# Mutating a nanobody against a Leptospira BolA protein

The target is a BolA family transcriptional regulator from an unclassified Leptospira.

Target sequence: MRTTRIKNLLTDNFSPSKMEIIDFTNEHRGHSGQDGSDETHIRLHIGGEVFEDLTLLESHRRIQDCLKAEFASGLHALEIHILK

Starting nanobody, numbered sequentially along the chain: QVKLEESGGGLVQAGRSLRLSCAASEHFSNYDYLGWFRQAPGKERESVAVIAVFGFMTSYADSVKGRFTISRDNAKKTLYLQMNSLKPEDTAVYYCAADYLNPRNEISWGQGTQVTVSS

Predicted starting complex, target first:
């Protein structure tokens, strides 16, 4: 599952102290989401010591780079909330 | 250099909404990221929201979580910030910003628009 892959990638790269990954694909579609499609719309809440030293833009860039294979394989939208 | 012009600020009561707009003088294709920053009296300027120019990726500061939404319309060369459930703590001058592809971390700023939220 995409959420499991994302969890593992972010854990390996950032060692976050707080993380929540929410599939919100259904909020943009009809009943039961897209026509059996993969998790395409992800909301990420993430925090940890590494993010305390980064600007929002630096955090955005690093997370985008970390997850670029997911964008190439069907991740359509990623909404990130950096927790303090 | 891109020219950025903010609009949509004003005085509003807590709990209400505002939508800020930022008109750009050129297409966004010269930039990696667009963003909204704010500066309250006596405080440092802080980043509020960032949106990628390529793809569909957004990031938000904790202080605006679930209340603000950044979006863009490339055809209109316009960046937006929808601000819902406004609080007095959101009172600040809001700045539109564009971060150049090359050289990176060269940021262009708008003039700012005042948002004042009364209790």
């Amino acid at each position: 599952m995409r959420t499991t892959r994302i969890k593992n990638l972010l854990t390996d790269n950032f060692s976050p102290s707080k993380m929540e990954i929410i599939d919100f694909t259904n909020e943009h579609r009809g009943h039961s989401g897209q026509d059996g499609s993969d998790e395409t719309h992800i909301r990420l809440h993430i925090g940890g010591e590494v993010f305390e030293d980064l600007t929002l833009l630096e955090s955005h860039r690093r997370i985008q780079d970390c997850l670029k294979a997911e964008f190439a394989s069907g991740l359509h939208a990623l909404e990130i909330h950096i927790l303090k | 250099q891109v020219k950025l012009e903010e609009s949509g600020g004003g005085l509003v009561q807590a709990g209400r909404s505002l939508r800020l707009s930022c008109a750009a003088s050129e297409h966004f294709s010269n930039y990696d990221y667009l963003g909204w920053f704010r500066q309250a009296p006596g405080k440092e300027r802080e980043s509020v929201a960032v949106i990628a120019v390529f793809g569909f990726m957004t990031s938000y500061a904790d202080s605006v979580k679930g209340r603000f939404t950044i979006s863009r319309d490339n055809a209109k060369k316009t960046l937006y910030l929808q601000m819902n459930s406004l609080k007095p703590e959101d009172t600040a001058v809001y700045y539109c910003a564009a971060d150049y592809l090359n050289p990176r971390n060269e940021i262009s700023w708008g003039q700012g628009t005042q948002v004042t939220v009364s209790s």

All structures and binding effects here are computed, not measured.

Trial 1. Asp32Glu changes a CDR1 residue with no steady contact, and Ser59Met replaces a CDR2 serine that hydrogen-bonds to target His60 and packs against Leu56 and Ile80. Together they strongly disfavor predicted binding, so the starting design remains the incumbent, or running best. No reliable pose emerges. Methionine cannot make that hydrogen bond and may crowd the site.

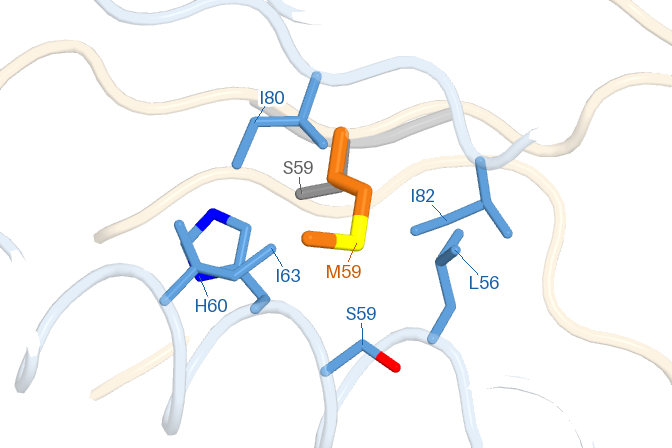
Ser59Met near target Leu56, His60 and Ile80, with the old side chain gray, the new one orange and target residues blue. Here and below, any dashes link polar atoms that lie close in one sampled model; some don't hold up in repeat predictions, and the text doesn't count them.

Trial 2. Ala52Ser alters a CDR2 residue grazing target His60 and Gln64, while Arg104Lys swaps a CDR3 arginine near the like-charged target Arg61. The pair makes for a better predicted binder and is carried forward. Ser52 hydrogen-bonds to both His60 and Gln64, and Lys104 has no steady contact. The new bonds and reduced repulsion may outweigh the loss of binder Asp99's salt bridge to Arg61.

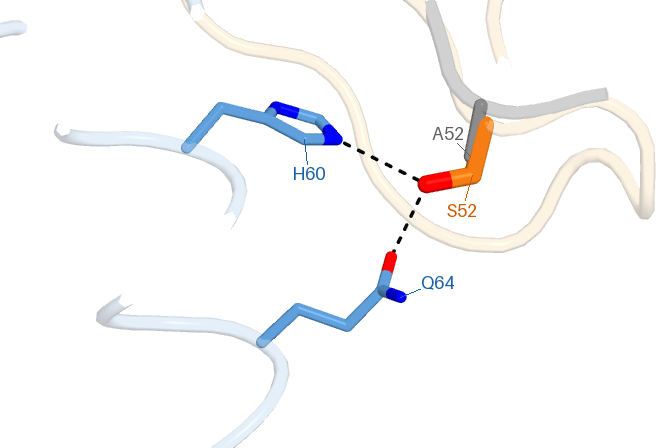
Ala52Ser with target His60 and Gln64.

Trial 3. Binder Phe56 rests on target His76 and pairs its backbone with Leu78, while binder Ser59 bonds to His60. The short version for Phe56Met with Ser59Asp: likely much worse binding. The model finds no convincing complex, perhaps because aspartate puts a charge beside hydrophobic target Leu56.

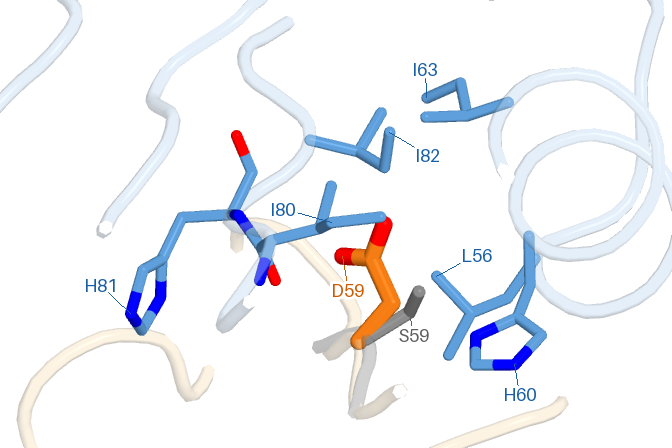
Ser59Asp overlaid on the earlier pose, near target Leu56, His60 and Ile80.

Trial 4. Thr58Arg, Ser59Tyr and Tyr100Asn change, respectively, a backbone partner of target Leu78 and Ile80, the serine bonded to target His60, and a CDR3 contact with target Leu57. Predicted binding suffers badly, with no dependable pose. Tyrosine may be too large for the serine's place, though any of the three could contribute.

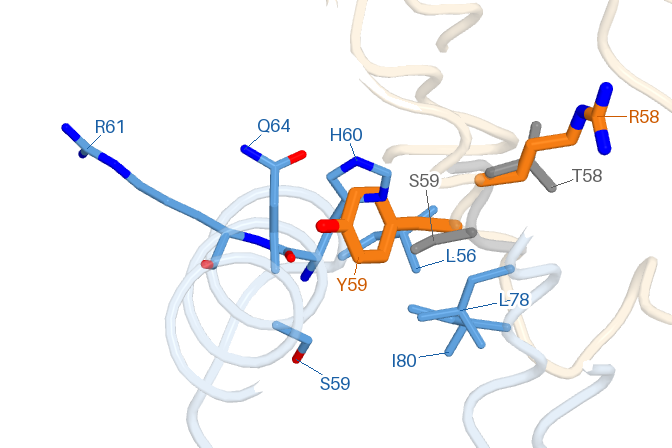
Ser59Tyr and Thr58Arg overlaid on the earlier pose, near target His60, Leu78 and Ile80.

Trial 5. Tyr33Lys removes a CDR1 ring that lies against target Leu57 and His60 and bonds to Gln64. Ser52Asn replaces the hydroxyl bonded to target His60 and Gln64. In the model, these mutations heavily disfavor binding. The nanobody has no trustworthy placement, possibly because two neighboring contacts on one target helix are disturbed at once.

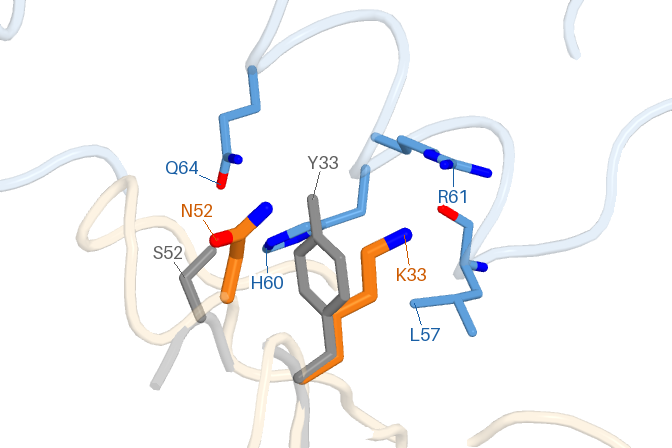
Tyr33Lys and Ser52Asn overlaid on the earlier pose, near target Leu57, His60 and Gln64.

Trial 6. Gly55Ser changes a CDR2 residue without steady contacts, and Met57Ile replaces one nestled among target His60, Ile63, Gln64, Phe71, Leu78 and Ile80. They make for a far better predicted binder, the new incumbent. Ser55 brushes Gln64, and Ile57 keeps all those neighbors except Ile63 and Ile80. Binder Ser59 picks up Ile80, while Tyr33 loses its bond to Gln64. A stiffer, branched side chain may suit this largely hydrophobic patch, but neither mutation is tested alone.

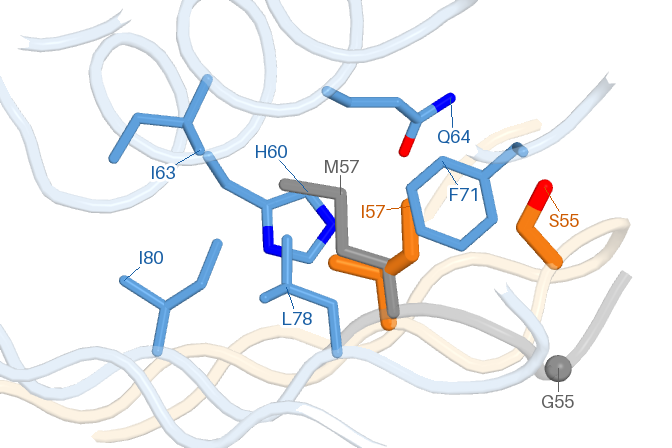
Met57Ile and Gly55Ser near target His60, Gln64, Phe71 and Leu78.

Trial 7. Binder Asn30 and Glu106 make no steady contact, and Asp99 leans on target Leu57. The short version for Asn30Ser, Asp99Lys and Glu106Leu: likely no change, so the incumbent stays. Lys99 still meets Leu57, and the other two remain uninvolved. Its positive charge near target Arg61 carries no evident net cost.

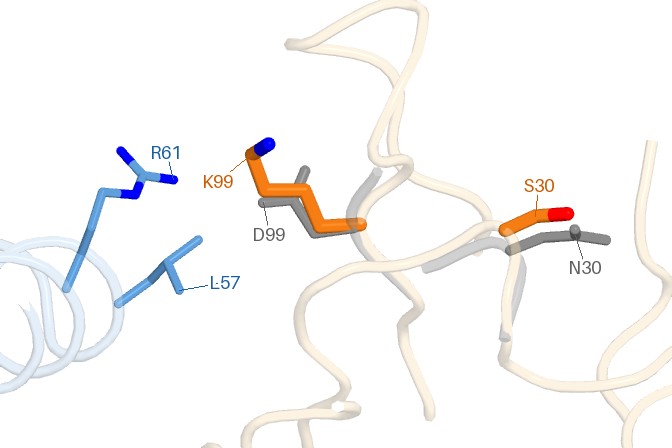
Asp99Lys and Asn30Ser, with target Leu57 and Arg61.

Trial 8. Asn102Gly and Glu106Leu change CDR3 residues that have no lasting hold on the target. Computed binding is essentially unaffected, and neither is kept. The replacements make no steady contacts either, which probably explains the indifference.

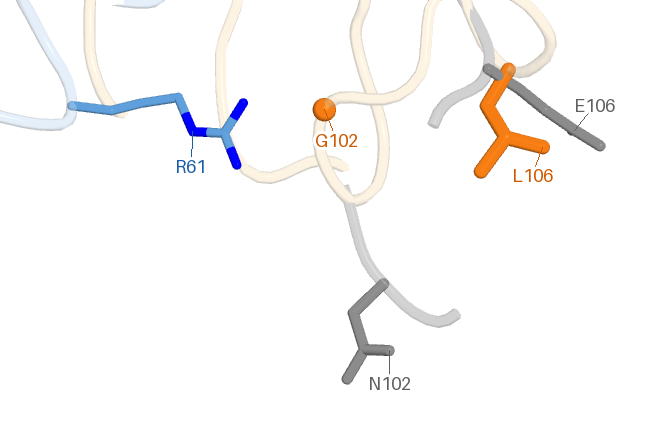
Asn102Gly and Glu106Leu with target Arg61, the old binder overlaid on the new pose.

Trial 9. Tyr33Lys replaces the ring against target Leu57, His60 and Arg61, and Phe56Leu the ring against target His76 and Ala77. The combination disfavors predicted binding. The binder's new Leu56 preserves its predecessor's contacts, but Lys33 loses Arg61. Lysine may be a poor neighbor for that arginine, and leucine offers less surface than phenylalanine.

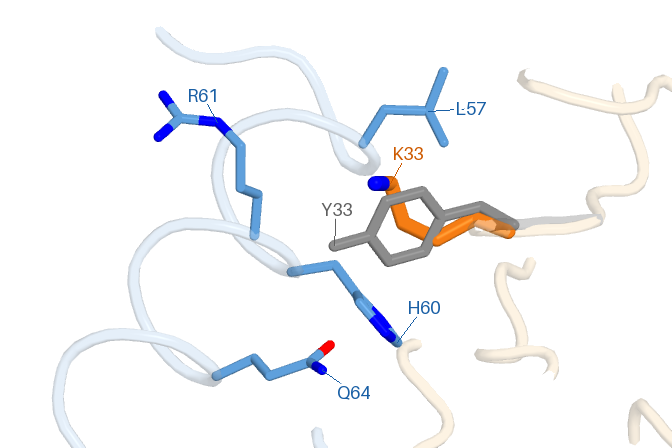
Tyr33Lys with target Leu57, His60, Arg61 and Gln64.

Trial 10. Ser59Asn alters the hydrogen-bond partner of target His60, and Asp99Tyr a contact with target Leu57. The result is a much worse predicted binder, lacking a credible pose. Since position 99 has accepted lysine, suspicion falls on position 59, where even a modest polar enlargement may not fit.

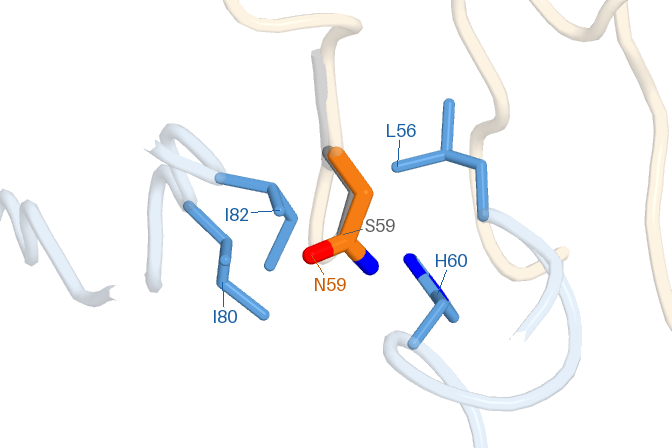
Ser59Asn overlaid on the earlier pose, near target Leu56, His60 and Ile80.

Trial 11. Asp99Lys and Glu106Leu return without Asn30Ser, changing one residue that touches target Leu57 and one with no steady partner. The short version: likely no change, and the incumbent holds. Lys99 again sits against Leu57 and near Arg61. The match with trial 7 suggests that Asn30Ser matters little.

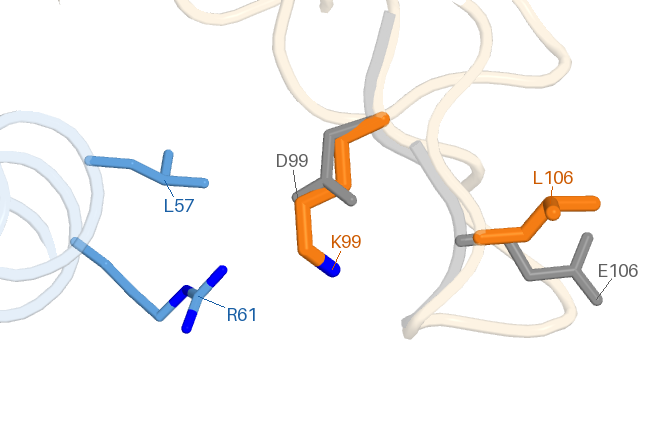
Asp99Lys and Glu106Leu, with target Leu57 and Arg61.

Trial 12. Asp99Lys, at the contact with target Leu57, now accompanies Ile107Asp, at a CDR3 position off the interface. Modelled binding is about the same, and both are set aside. Lys99 retains Leu57, Asp107 finds no partner, and binder Leu101 settles against target Arg61. Charge at position 99 seems to count for little.

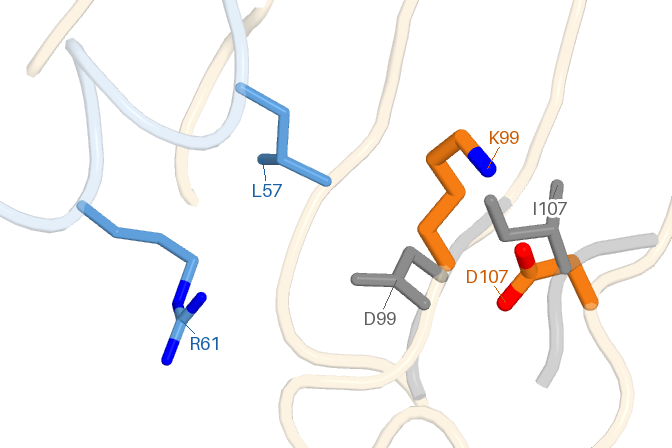
Asp99Lys and Ile107Asp, with target Leu57 and Arg61.

Trial 13. Tyr33Phe strips the hydroxyl from the ring against target Leu57, His60 and Arg61. Ile57Asn replaces the side chain lodged among target His60, Gln64, Phe71 and Leu78. Together they sharply disfavor predicted binding, leaving the pose uncertain. The likelier cause is a polar amide facing hydrophobic Phe71 and Leu78.

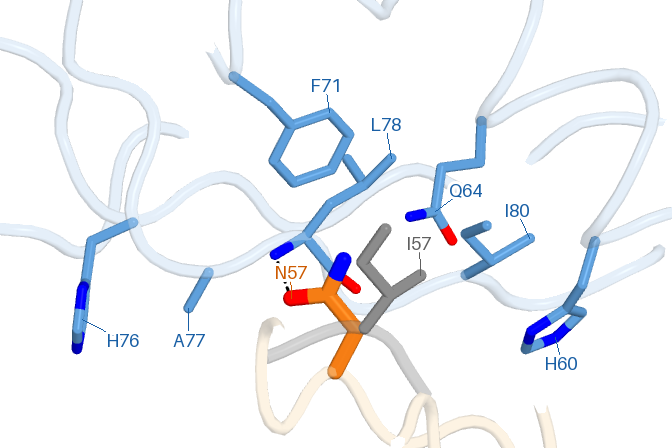
Ile57Asn near target His60, Gln64, Phe71 and Leu78.

Trial 14. Binder Tyr33 covers target Leu57, His60 and Arg61, Ser52 bonds to His60 and Gln64, and Asn105 grazes Arg61. Tyr33Leu, Ser52Ala and Asn105Gly make for a worse predicted binder. Leu33 keeps the tyrosine's neighbors, Gly105 loses touch, and binder Asp32 gains a salt bridge to Arg61. Ala52 cannot make the serine's hydrogen bonds, a plausible source of the decline.

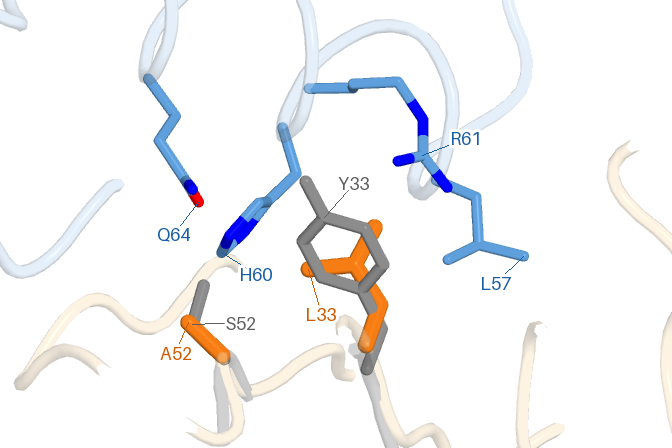
Tyr33Leu and Ser52Ala with target Leu57, His60, Arg61 and Gln64.

Trial 15. Tyr33Trp, Ile51Ala and Phe56Ser change residues that respectively lie along the target helix, skim target His60, and rest on target His76 and Ala77. The short version: likely worse binding. Trp33 holds only Leu57, Ala51 still skims His60, and Ser56 loses His76 while keeping its backbone bond to Leu78. The lost packing probably outweighs a salt bridge gained between binder Asp32 and target Arg61.

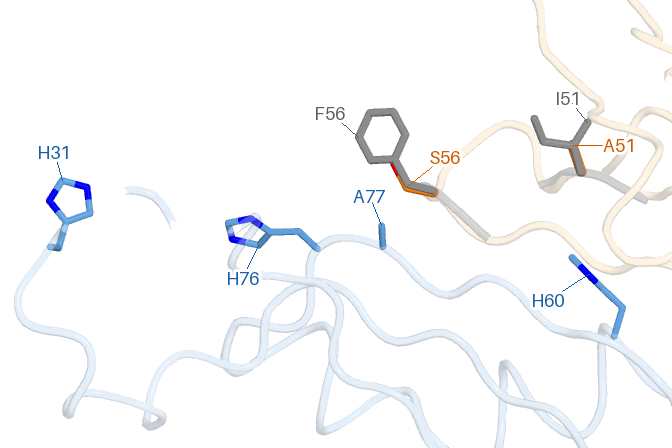
Phe56Ser and Ile51Ala near target His60, His76 and Ala77.

Trial 16. Ser52Tyr and Ser59Ala replace two serines bonded to target His60, and Ile57Val shortens the side chain against target Phe71 and Leu78. Predicted binding suffers severely, and no clear pose forms. A bulky ring at 52 and a missing hydroxyl at 59 could each upset the fit around His60.

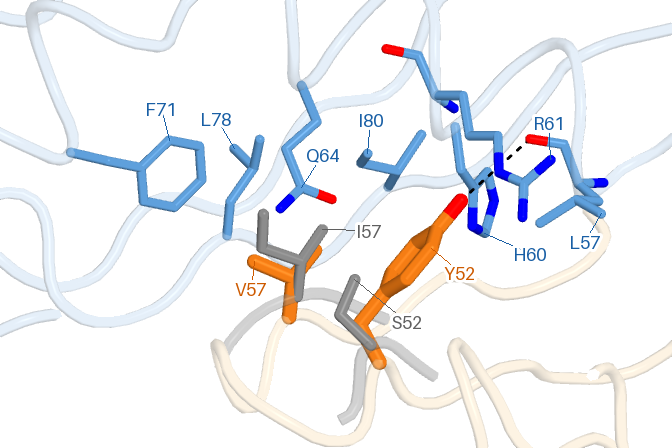
Ile57Val and Ser52Tyr near target His60, Gln64, Phe71 and Leu78.

Trial 17. Tyr33Leu and Ile57Val shrink residues packed against the target's Leu57 and Phe71 patches, respectively, and Asn105Thr changes a glancing contact with target Arg61. Their influence on predicted binding is neutral, so the incumbent stays. Leu33 and Val57 keep the old contacts, while Thr105 has none. Binder Asp32 forms a salt bridge with Arg61 and Ser55 bonds to Gln64, possibly compensating for the smaller side chains. This tolerance points toward the serine mutations as the trouble in trials 14 and 16.

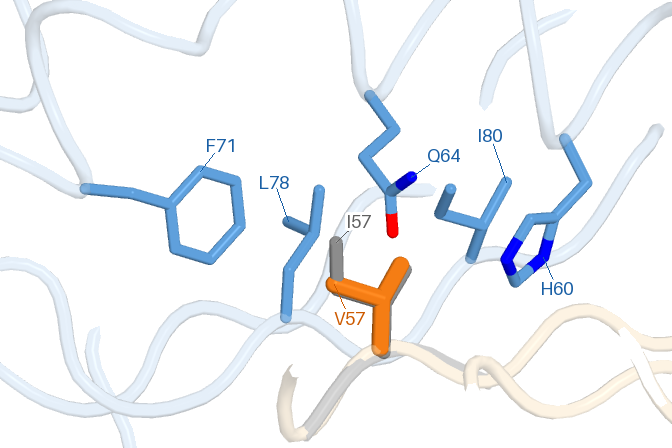
Ile57Val with target His60, Gln64, Phe71 and Leu78.

Trial 18. Ile57Arg changes the contact with target Phe71 and Leu78, Leu101Phe a residue with no steady partner, and Asn105Met one grazing target Arg61. They make for a far worse predicted binder, which the model cannot place reliably. As with asparagine, arginine at 57 probably sets polar atoms against a hydrophobic surface.

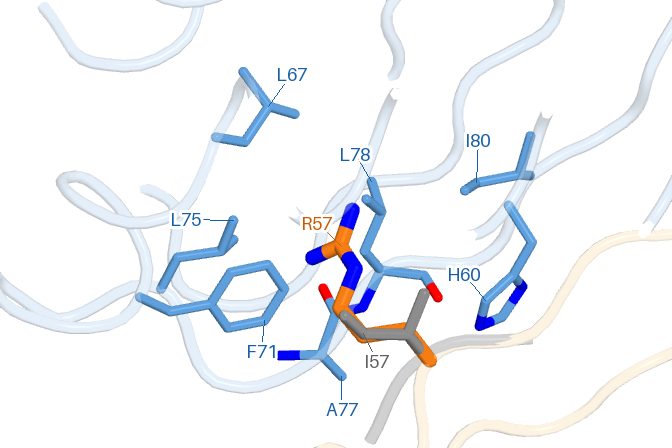
Ile57Arg overlaid on the earlier pose, near target His60, Phe71 and Leu78.

Trial 19. Tyr100Arg, Lys104Arg and Ile107Asp change CDR3 residues that lack steady target contacts in the incumbent. The short version: likely better binding, and all three are kept. None of the new side chains makes a steady contact either, so the contacts do not explain the gain.

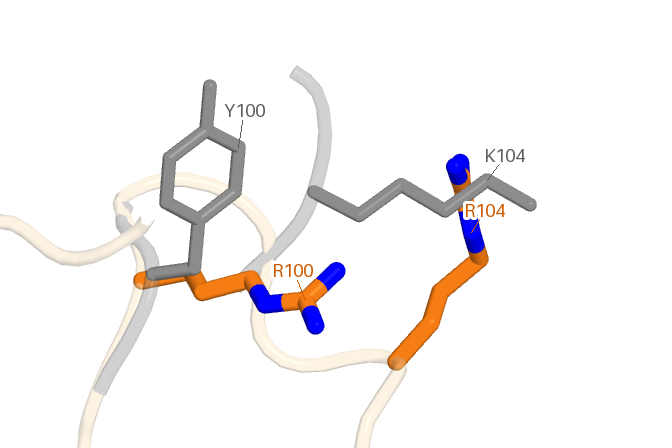
Tyr100Arg and Lys104Arg, with no target residue near enough to draw.

The trial 19 design is the best overall, with a confidently modelled interface and far better predicted binding than the start. It carries Ala52Ser, Gly55Ser, Met57Ile, Tyr100Arg and Ile107Asp, with position 104 back to arginine.

Final sequence: QVKLEESGGGLVQAGRSLRLSCAASEHFSNYDYLGWFRQAPGKERESVAVISVFSFITSYADSVKGRFTISRDNAKKTLYLQMNSLKPEDTAVYYCAADRLNPRNEDSWGQGTQVTVSS

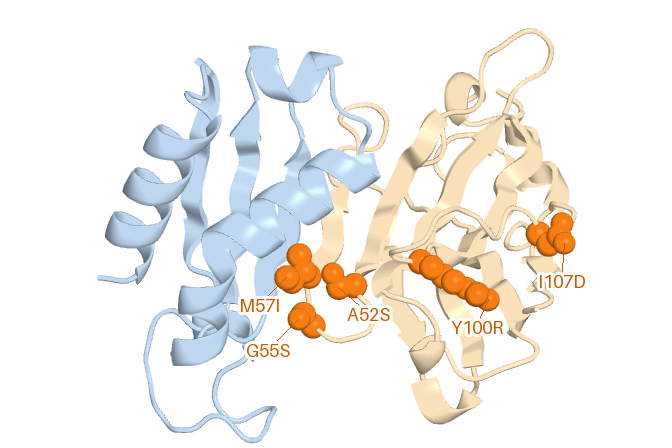
The final complex, target pale blue and binder pale orange, with side chains that differ from the start as orange spheres.

The predictions favor a binder that grips this target mainly through CDR2 and the adjoining framework. Binder Phe56, Thr58, Tyr60 and Asp62 make backbone hydrogen bonds along the target strand from Leu78 to Ile82, while Tyr33, Ser47 and Val50 pack against the helix bearing target Leu56, Leu57 and His60.

Around target His60, the predictions favor small hydroxyl side chains at binder positions 52 and 59. Every variant replacing either serine fares worse, and all those changing Ser59 lose a reliable pose, though always alongside other mutations. Binder position 57 suits a branched hydrophobic residue against target Phe71 and Leu78: isoleucine, with valine tolerated. Position 56 does best with phenylalanine, and position 33 with tyrosine or possibly leucine. CDR3 is more forgiving, with Asp99 and Leu101 touching target Leu57 and Arg61.

The changes to avoid, by these predictions, are extra bulk or a lost hydroxyl at binder positions 52 and 59, polar or charged residues at 57, and probably lysine or tryptophan at 33.